# Designing a minibinder against an alphaproteobacterial phosphoesterase

A tryptophan heads a short loop on the target, followed by a glycine, a tyrosine and an arginine. Together with nearby helices and a second loop, they form the site considered here. The target is a phosphoesterase or phosphohydrolase from Alphaproteobacteria, possibly just one domain of it, and the binder is a 64-residue miniprotein.

Target sequence: MNIFVTADTHFNHAGVLAMCGRPFADVAEHNEFLVQAWNATVGPRDEVWHLGDFALGGTADELGQIFRRLRGRKILVRGNHDRTKTTALGWHSVHDLARPKLGGSRWVFCHYPMRAWAGAFRGAKHCFGHTHGLLPDTAQSCDVGVDRWGYRPASLEEIRERMAATPDVPEELRLGRAMEDEGGDD

Starting binder: MTEEEKKIIKELDKKMEKVKKKYPNNPDAKFLLSSYEKFKKNGASVKLIKKFAEFVYKQYMGNQ

In silico complex, binder last:
Amino acid sequence: MNIFVTADTHFNHAGVLAMCGRPFADVAEHNEFLVQAWNATVGPRDEVWHLGDFALGGTADELGQIFRRLRGRKILVRGNHDRTKTTALGWHSVHDLARPKLGGSRWVFCHYPMRAWAGAFRGAKHCFGHTHGLLPDTAQSCDVGVDRWGYRPASLEEIRERMAATPDVPEELRLGRAMEDEGGDD
Amino acid sequence: MTEEEKKIIKELDKKMEKVKKKYPNNPDAKFLLSSYEKFKKNGASVKLIKKFAEFVYKQYMGNQ
């Protein structure tokens, strides 16, 4: 069993194609590619955390058909577009914020990028979406949206690898370290 | 996979190798190239593999 994280699939959202420069002629091609890319990555017994903005538009039946084709046990962390049609799909569970322990590490999953998160000084890692690659990663936080990952989910190991290759540390750690270094007794 | 499809993949492999050689230390390119290999290994359609590879090539090489 492998664990994957993704975000911002935006199924059925025609506007996302232009907004994010997604290289598809229409929504049908977009949806089909994302389903195929997901299933070329995720096995039937794997787990996927979707950090929100699953779909925009479409009927409950259309979203249900897409959802049922996606392999793995799926967990939702809600984004700003995830209304009843999305949250009512067969997710294993639905959250606004999650702090799972996965692969020996503590994670903080939220649709929105956070400036600070619980356990950051103890090595907790943050995954987010929302900005479609606009907000840069740090050594402990990563945009897991499909726009940064070839339109497929990312494994925990791939996310760790990308973070490890990123030299910038989270703002709270940088400023906390600076304050600690300049701190002194009166 | 047909002979035509094999020929298409062979040409796409050459394009992806050019990206890899020009950007050997680019982490975004590395993960996109990994996606290309996963799509091939896991039997995505040649049409979708081609669409993805041409997107990657355009992004990093332009229309060369």
């Amino acid at each position: 069993m492998n664990i994957f994280v993704t975000a911002d699939t935006h199924f059925n959202h025609a506007g996302v194609l232009a907004m994010c420069g997604r290289p598809f002629a229409d929504v049908a091609e977009h949806n089909e590619f994302l389903v195929q890319a997901w299933n070329a990555t995720v096995g039937p017994r794997d787990e996927v955390w979707h950090l929100g903005d699953f779909a925009l538009g479409g009927t409950a039946d259309e979203l249900g058909q897409i959802f049922r084709r996606l392999r793995g046990r799926k967990i939702l962390v809600r984004g700003n577009h995830d209304r009843t049609k999305t949250t009512a799909l067969g997710w294993h569970s639905v959250h606004d914020l999650a702090r799972p322990k996965l692969g020996g590490s503590r994670w903080v999953f939220c649709h929105y990028p956070m400036r600070a998160w619980a356990g950051a000084f103890r090595g907790a890692k943050h995954c987010f979406g929302h900005t479609h690659g606009l907000l840069p990663d740090t050594a402990q936080s990563c945009d897991v949206g499909v726009d940064r990952w070839g339109y497929r989910p990312a494994s925990l190991e791939e996310i760790r690898e990308r973070m490890a290759a990123t030299p910038d540390v989270p703002e709270e750690l940088r400023l906390g370290r600076a304050m600690e270094d300049e701190g002194g007794d009166d | 996979m047909t002979e035509e499809e094999k020929k298409i993949i062979k040409e796409l492999d050459k394009k992806m190798e050019k990206v890899k050689k020009k950007y050997p230390n680019n982490p975004d390119a590395k993960f996109l190239l990994s996606s290309y290999e996963k799509f091939k290994k896991n039997g995505a359609s040649v049409k979708l593999i081609k669409k993805f590879a041409e997107f990657v090539y355009k992004q990093y090489m332009g229309n060369q």

In the starting model, the binder's second helix lies against target W149, R152 and their neighbors. Its third helix meets target P23, F33 and Y151, while the connecting loop reaches target A40.

All structures and effects described here come from computation, with none measured in an experiment. Each round is compared with the reference, meaning the best design so far.

Round 1. What does S35Y do in the binder's second helix? Result: a large predicted loss. The serine rests against target R152 and hydrogen bonds to it, whereas the tyrosine variant has no reliable modelled placement. Tyrosine also has a hydroxyl, but carries it on a ring that may be too large for this spot.

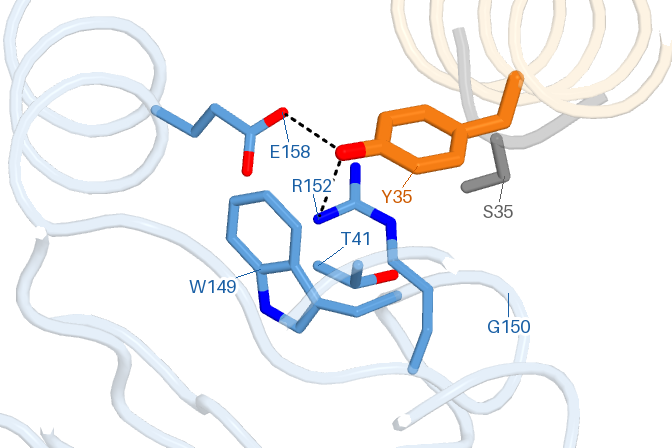
Binder mutation S35Y near target W149, G150 and R152, with the old side chain gray, the new one orange and target residues blue. Throughout, dashed lines are the polar contacts of just the one model drawn; only those that persist from model to model count as bonds in the text.

Round 2. How do D28W and K38W fare together on the same helix? Result: the calculation strongly disfavors the pair. Binder D28 forms salt bridges with target R148 and R162, while binder K38 only grazes the target. With two tryptophans, the binder's position becomes uncertain. Losing the salt bridges is a plausible cause, though the two mutations cannot be separated here.

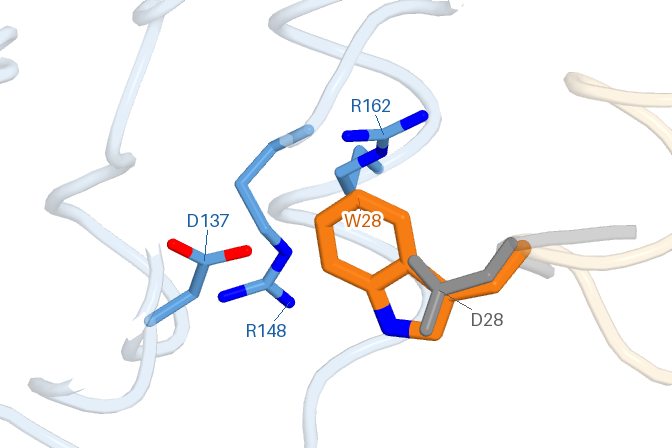
Binder mutation D28W with target D137, R148 and R162.

Round 3. What happens with F31V, also in the second helix? Result: the design is more likely to bind, by the model, and becomes the reference. Phenylalanine touches target W149, E158, E161 and R162, of which valine keeps only W149. A compact hydrophobic group may suit the tryptophan without pressing a ring against its charged neighbors.

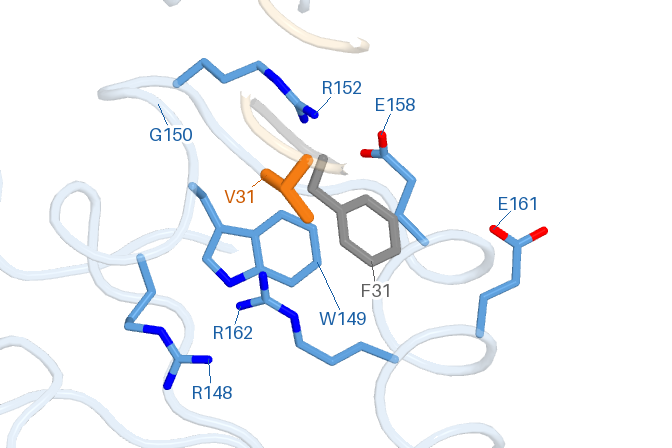
Binder mutation F31V among target W149, E158, E161 and R162.

Round 4. What about S35W, combined with A44T in the binder's connecting loop? Result: the modelled interaction gets much weaker. No dependable arrangement of the complex emerges. Binder A44 has only a glancing contact with target Q36 to lose, so suspicion falls on replacing the serine that bonds to target R152, although the threonine may contribute.

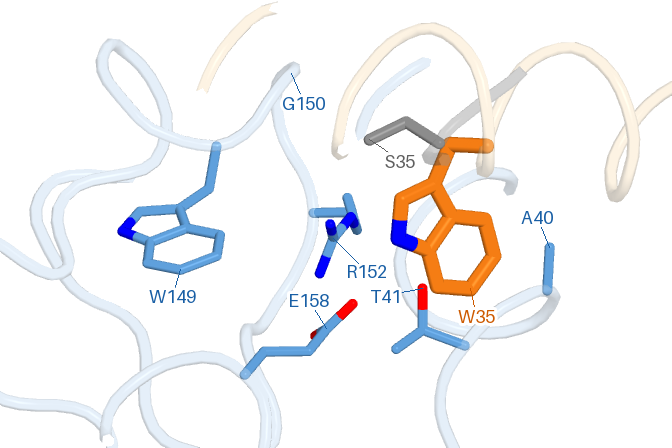
Binder mutation S35W near target W149, G150 and R152.

Round 5. How does the aliphatic substitution S35L compare? Result: it is computed to be highly unfavorable. Leucine is smaller than the aromatics but still much larger than serine, and its side chain cannot hydrogen bond to target R152. Either difference could matter, and the modelled placement is too uncertain to tell.

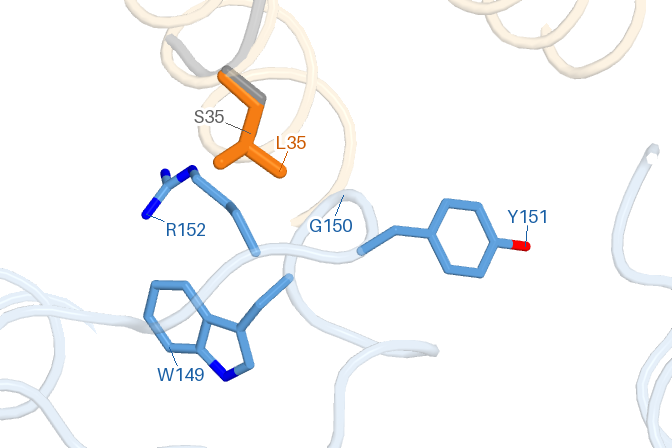
The S35L variant laid onto the reference pose, beside target W149, G150, Y151 and R152.

Round 6. In the third helix, what is the effect of L48T? Result: a predicted loss. Like leucine, threonine lies against target F33 and Q36, and it even adds a hydrogen bond to Q36. That bond apparently does not make up for having less hydrophobic surface next to the phenylalanine ring.

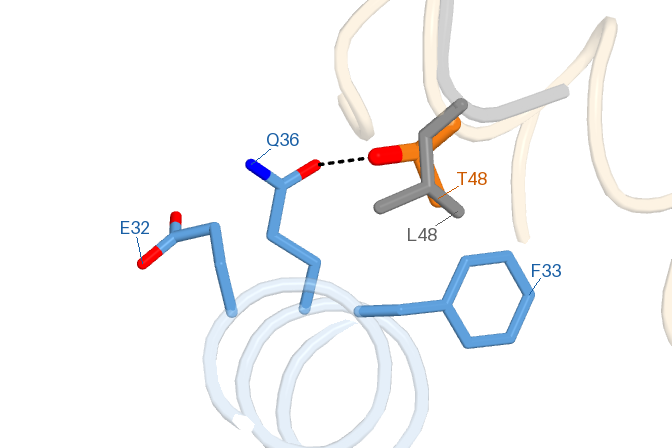
Binder mutation L48T with target E32, F33 and Q36.

Round 7. What does D28L do on its own? Result: by the model, the design is far less likely to bind. Leucine has a branched shape like aspartate but no charge to pair with target R148 and R162, and the binder can no longer be placed with confidence. This supports the idea that the salt bridges anchor the second helix.

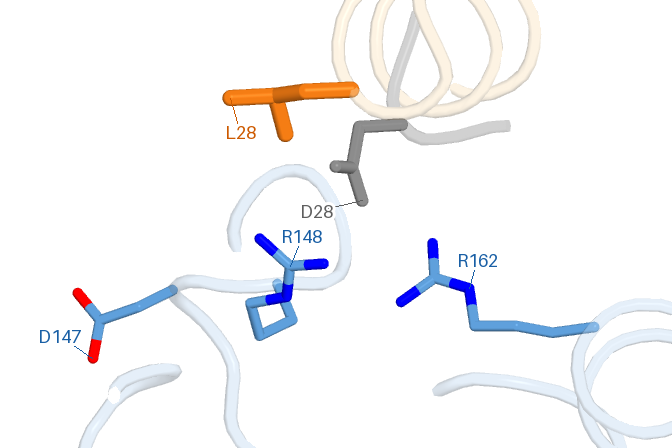
Binder mutation D28L near target D147, R148 and R162.

Round 8. What comes of pairing P27Y with V31I in the second helix? Result: the modelled interaction is essentially unchanged, so the reference stays. Proline just brushes target R162, whereas tyrosine lies against both R162 and A165. Isoleucine meets target W149 as valine does. The added contact brings no net benefit, though opposing effects could be cancelling.

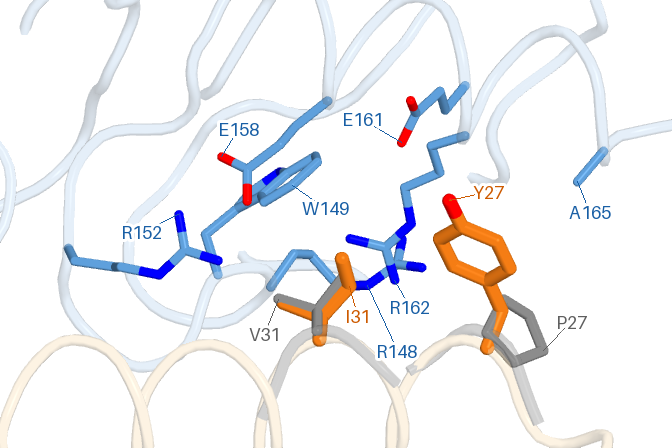
Binder mutations P27Y and V31I with target W149, R162 and A165.

Round 9. What follows from reversing a second-helix charge with K38E? Result: the calculation disfavors it. In the current reference, the lysine lies along target R152. Glutamate might be expected to pair with that arginine, but it gives up the contact and only skims target A40. The lysine's hydrocarbon stretch may be what counts here.

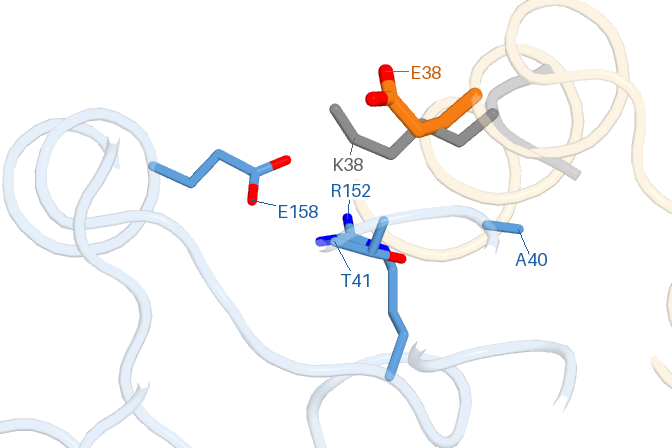
Binder mutation K38E near target A40, T41, R152 and E158.

Round 10. How does the flexible side chain of S35M fare? Result: a large predicted loss. Methionine removes the hydroxyl that bonds to target R152, and the model again finds no trustworthy position for the binder. Flexibility does not seem to compensate for extra length and lost polarity.

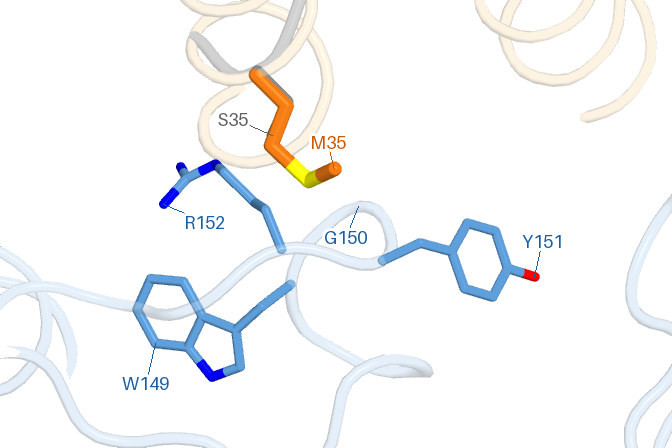
The S35M variant laid onto the reference pose, beside target W149, G150, Y151 and R152.

Round 11. What if F39W enlarges a ring in the second helix? Result: the modelled interaction gets weaker. Tryptophan keeps phenylalanine's contacts with target A37, A40 and R152, reaches F33 and hydrogen bonds to T41. Binder K51 also gains packing against target E29. However, binder S35 and K38 lose their packing against target R152, as does binder N42 against target A40. The larger ring seems to fit at its neighbors' expense.

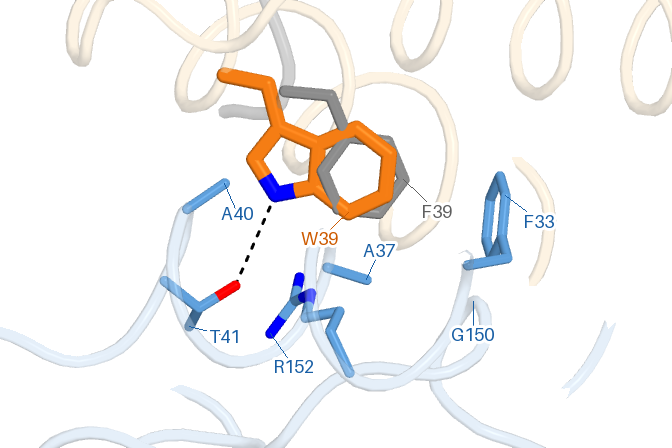
Binder mutation F39W among target F33, A37, A40, T41 and R152.

Round 12. What do K38T and the loop mutation N42Q do together? Result: the pair is computed to be unfavorable. Threonine loses the lysine's contact with target R152 and scarcely reaches A40. Glutamine stays against target A40 but lacks asparagine's hydrogen bond to its backbone. Either loss could account for the outcome.

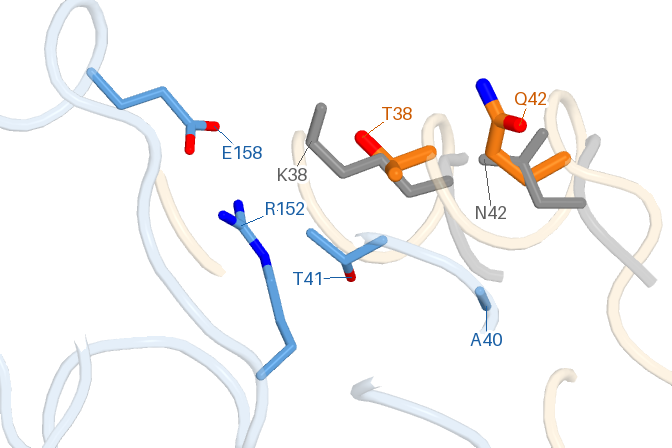
Binder mutations K38T and N42Q with target A40, T41 and R152.

Round 13. How about K38I together with F55W in the third helix? Result: a predicted gain, and both mutations enter the reference. Isoleucine keeps the contact with target R152, and tryptophan lies against target P23 and Y151 just as phenylalanine does. With the partners unchanged, the contacts alone do not explain the gain. A broader ring or a firmer nonpolar contact could help, but neither mutation is tested alone.

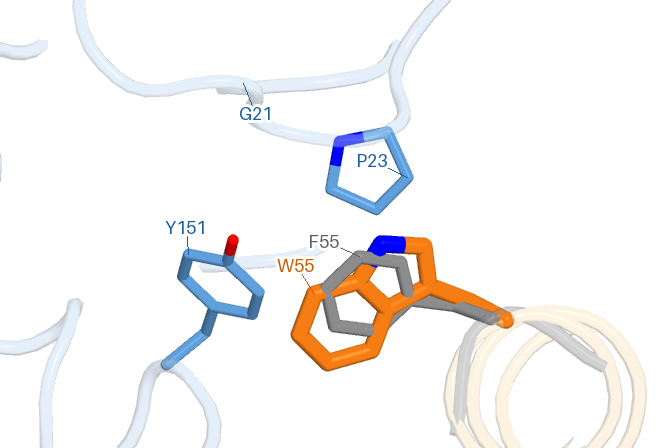
Binder mutation F55W near target G21, P23 and Y151.

Round 14. What happens when F39A trims the side chain to a methyl group? Result: the calculation strongly disfavors it. In this reference, phenylalanine sits against target A37 and R152, while alanine only grazes A40. Binder S35 also loses packing against target R152, and binder K51 loses its hydrogen bond to the backbone of target P23. New contacts from binder I38, L48 and K51 apparently cannot replace the ring.

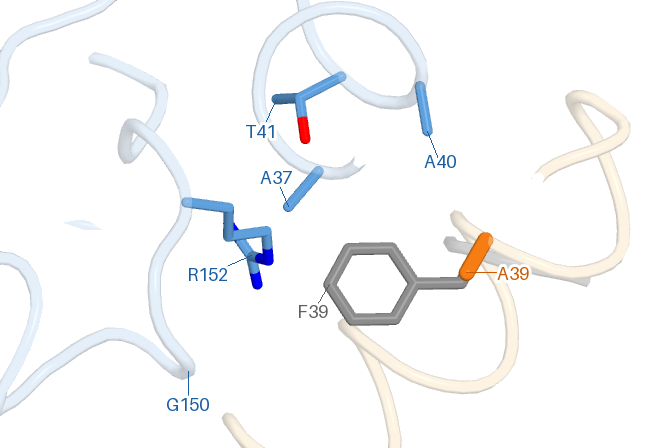
Binder mutation F39A with target A37, A40 and R152.

Round 15. And what about an acid at that position, F39D? Result: the modelled interaction gets much weaker. Aspartate makes only marginal contact with target F33, A37 and A40, and forms no salt bridge with R152. Contacts shift elsewhere too, with binder L48 leaving target Q36 and binder K51 losing its bond to target P23. A short, charged group probably suits this largely nonpolar patch poorly.

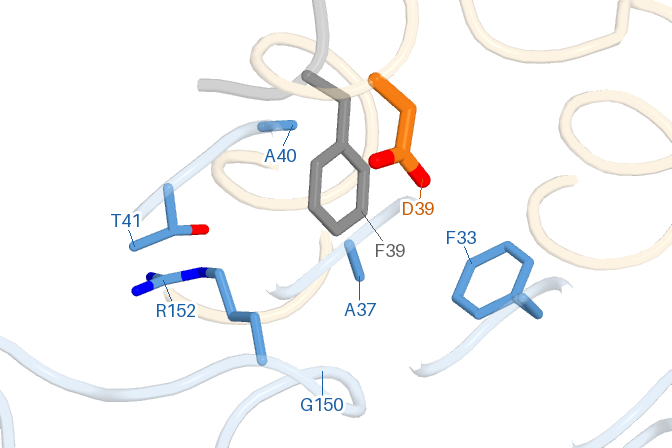
Binder mutation F39D near target F33, A37, A40 and R152.

Round 16. In the connecting loop, what is the effect of A44M? Result: the calculation favors it, and it joins the reference. Alanine hardly reaches target A40, but methionine extends across target F33, Q36 and A37. Binder I38, F39 and L48 gain contacts with target A40, F33 and E32 respectively, although binder K51 loses its bond to target P23. The longer side chain probably fills unused space along the target helix.

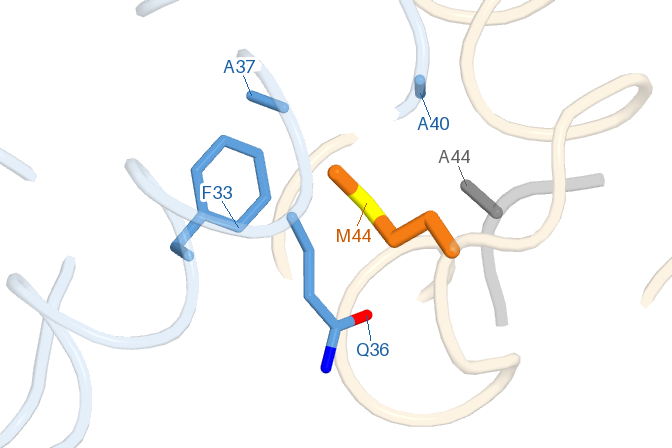
Binder mutation A44M with target F33, Q36, A37 and A40.

Round 17. What do L32G and S35V do to the second helix's fit? Result: a large predicted loss. Valine touches target G150 and R152 but lacks serine's hydrogen bond, and glycine loses leucine's faint contact with G150. Binder I38 and L48 also lose contact with target R152 and E32 respectively. The missing bond may be responsible, but glycine also tends to destabilize helices.

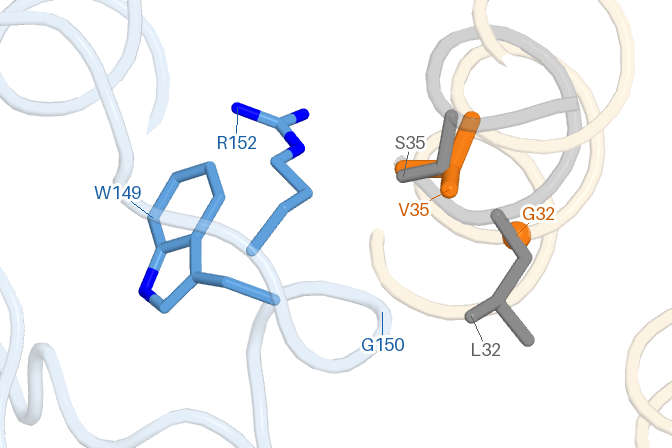
Binder mutations L32G and S35V near target W149, G150 and R152.

Round 18. How does S34F with I38V, on the same helix, compare? Result: the design is about as likely to bind as before, by the model, and neither mutation is kept. Phenylalanine turns serine's slight contact with target E158 into a fuller one, while valine retains target A40 but loses R152. The changes may offset each other, or both may matter little.

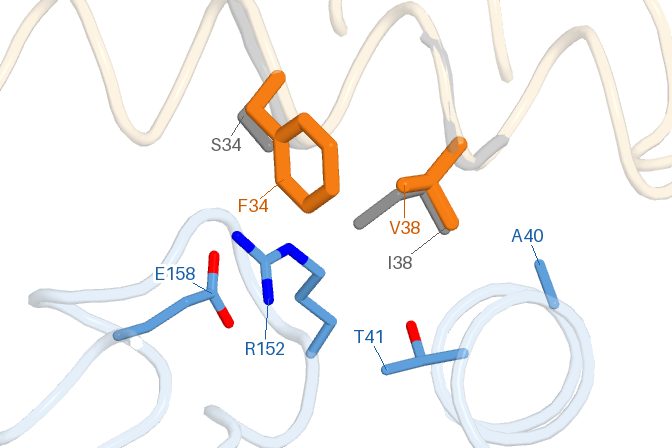
Binder mutations S34F and I38V with target A40, R152 and E158.

The best design overall is the reference from round 16, carrying F31V, K38I, A44M and F55W. Its interface is modelled with confidence, and it represents a large predicted gain over the start.

Final binder: MTEEEKKIIKELDKKMEKVKKKYPNNPDAKVLLSSYEIFKKNGMSVKLIKKFAEWVYKQYMGNQ

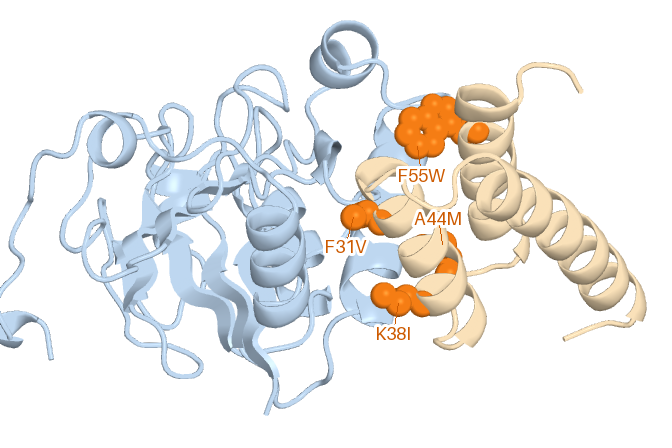
The whole final complex, with the target pale blue, the binder pale orange and side chains that differ from the start as orange spheres.

The predictions favor two polar anchors on the binder's second helix: aspartate at 28 for target R148 and R162, and a small, hydrogen-bonding serine at 35 for target R152. Around them, they favor a compact hydrophobic residue at 31 against target W149, and phenylalanine at 39 against target F33, A37 and R152. Isoleucine at 38 and tryptophan at 55 are favored as a pair, the first beside target R152 and the second against target P23 and Y151.

Around target F33, the calculation prefers methionine at binder position 44 and leucine at 48. Binder N42 hydrogen bonds to the backbone of target A40. Binder S45, K51 and F52 complete the modelled interface at target Q36, E29 and F33 respectively, though none of those three is varied.

The changes to avoid, by these predictions, are adding bulk at 35, replacing the acid at 28 with a hydrophobic group, putting an acid at 38 or 39, shrinking or enlarging the ring at 39, and trading leucine at 48 for a small polar side chain.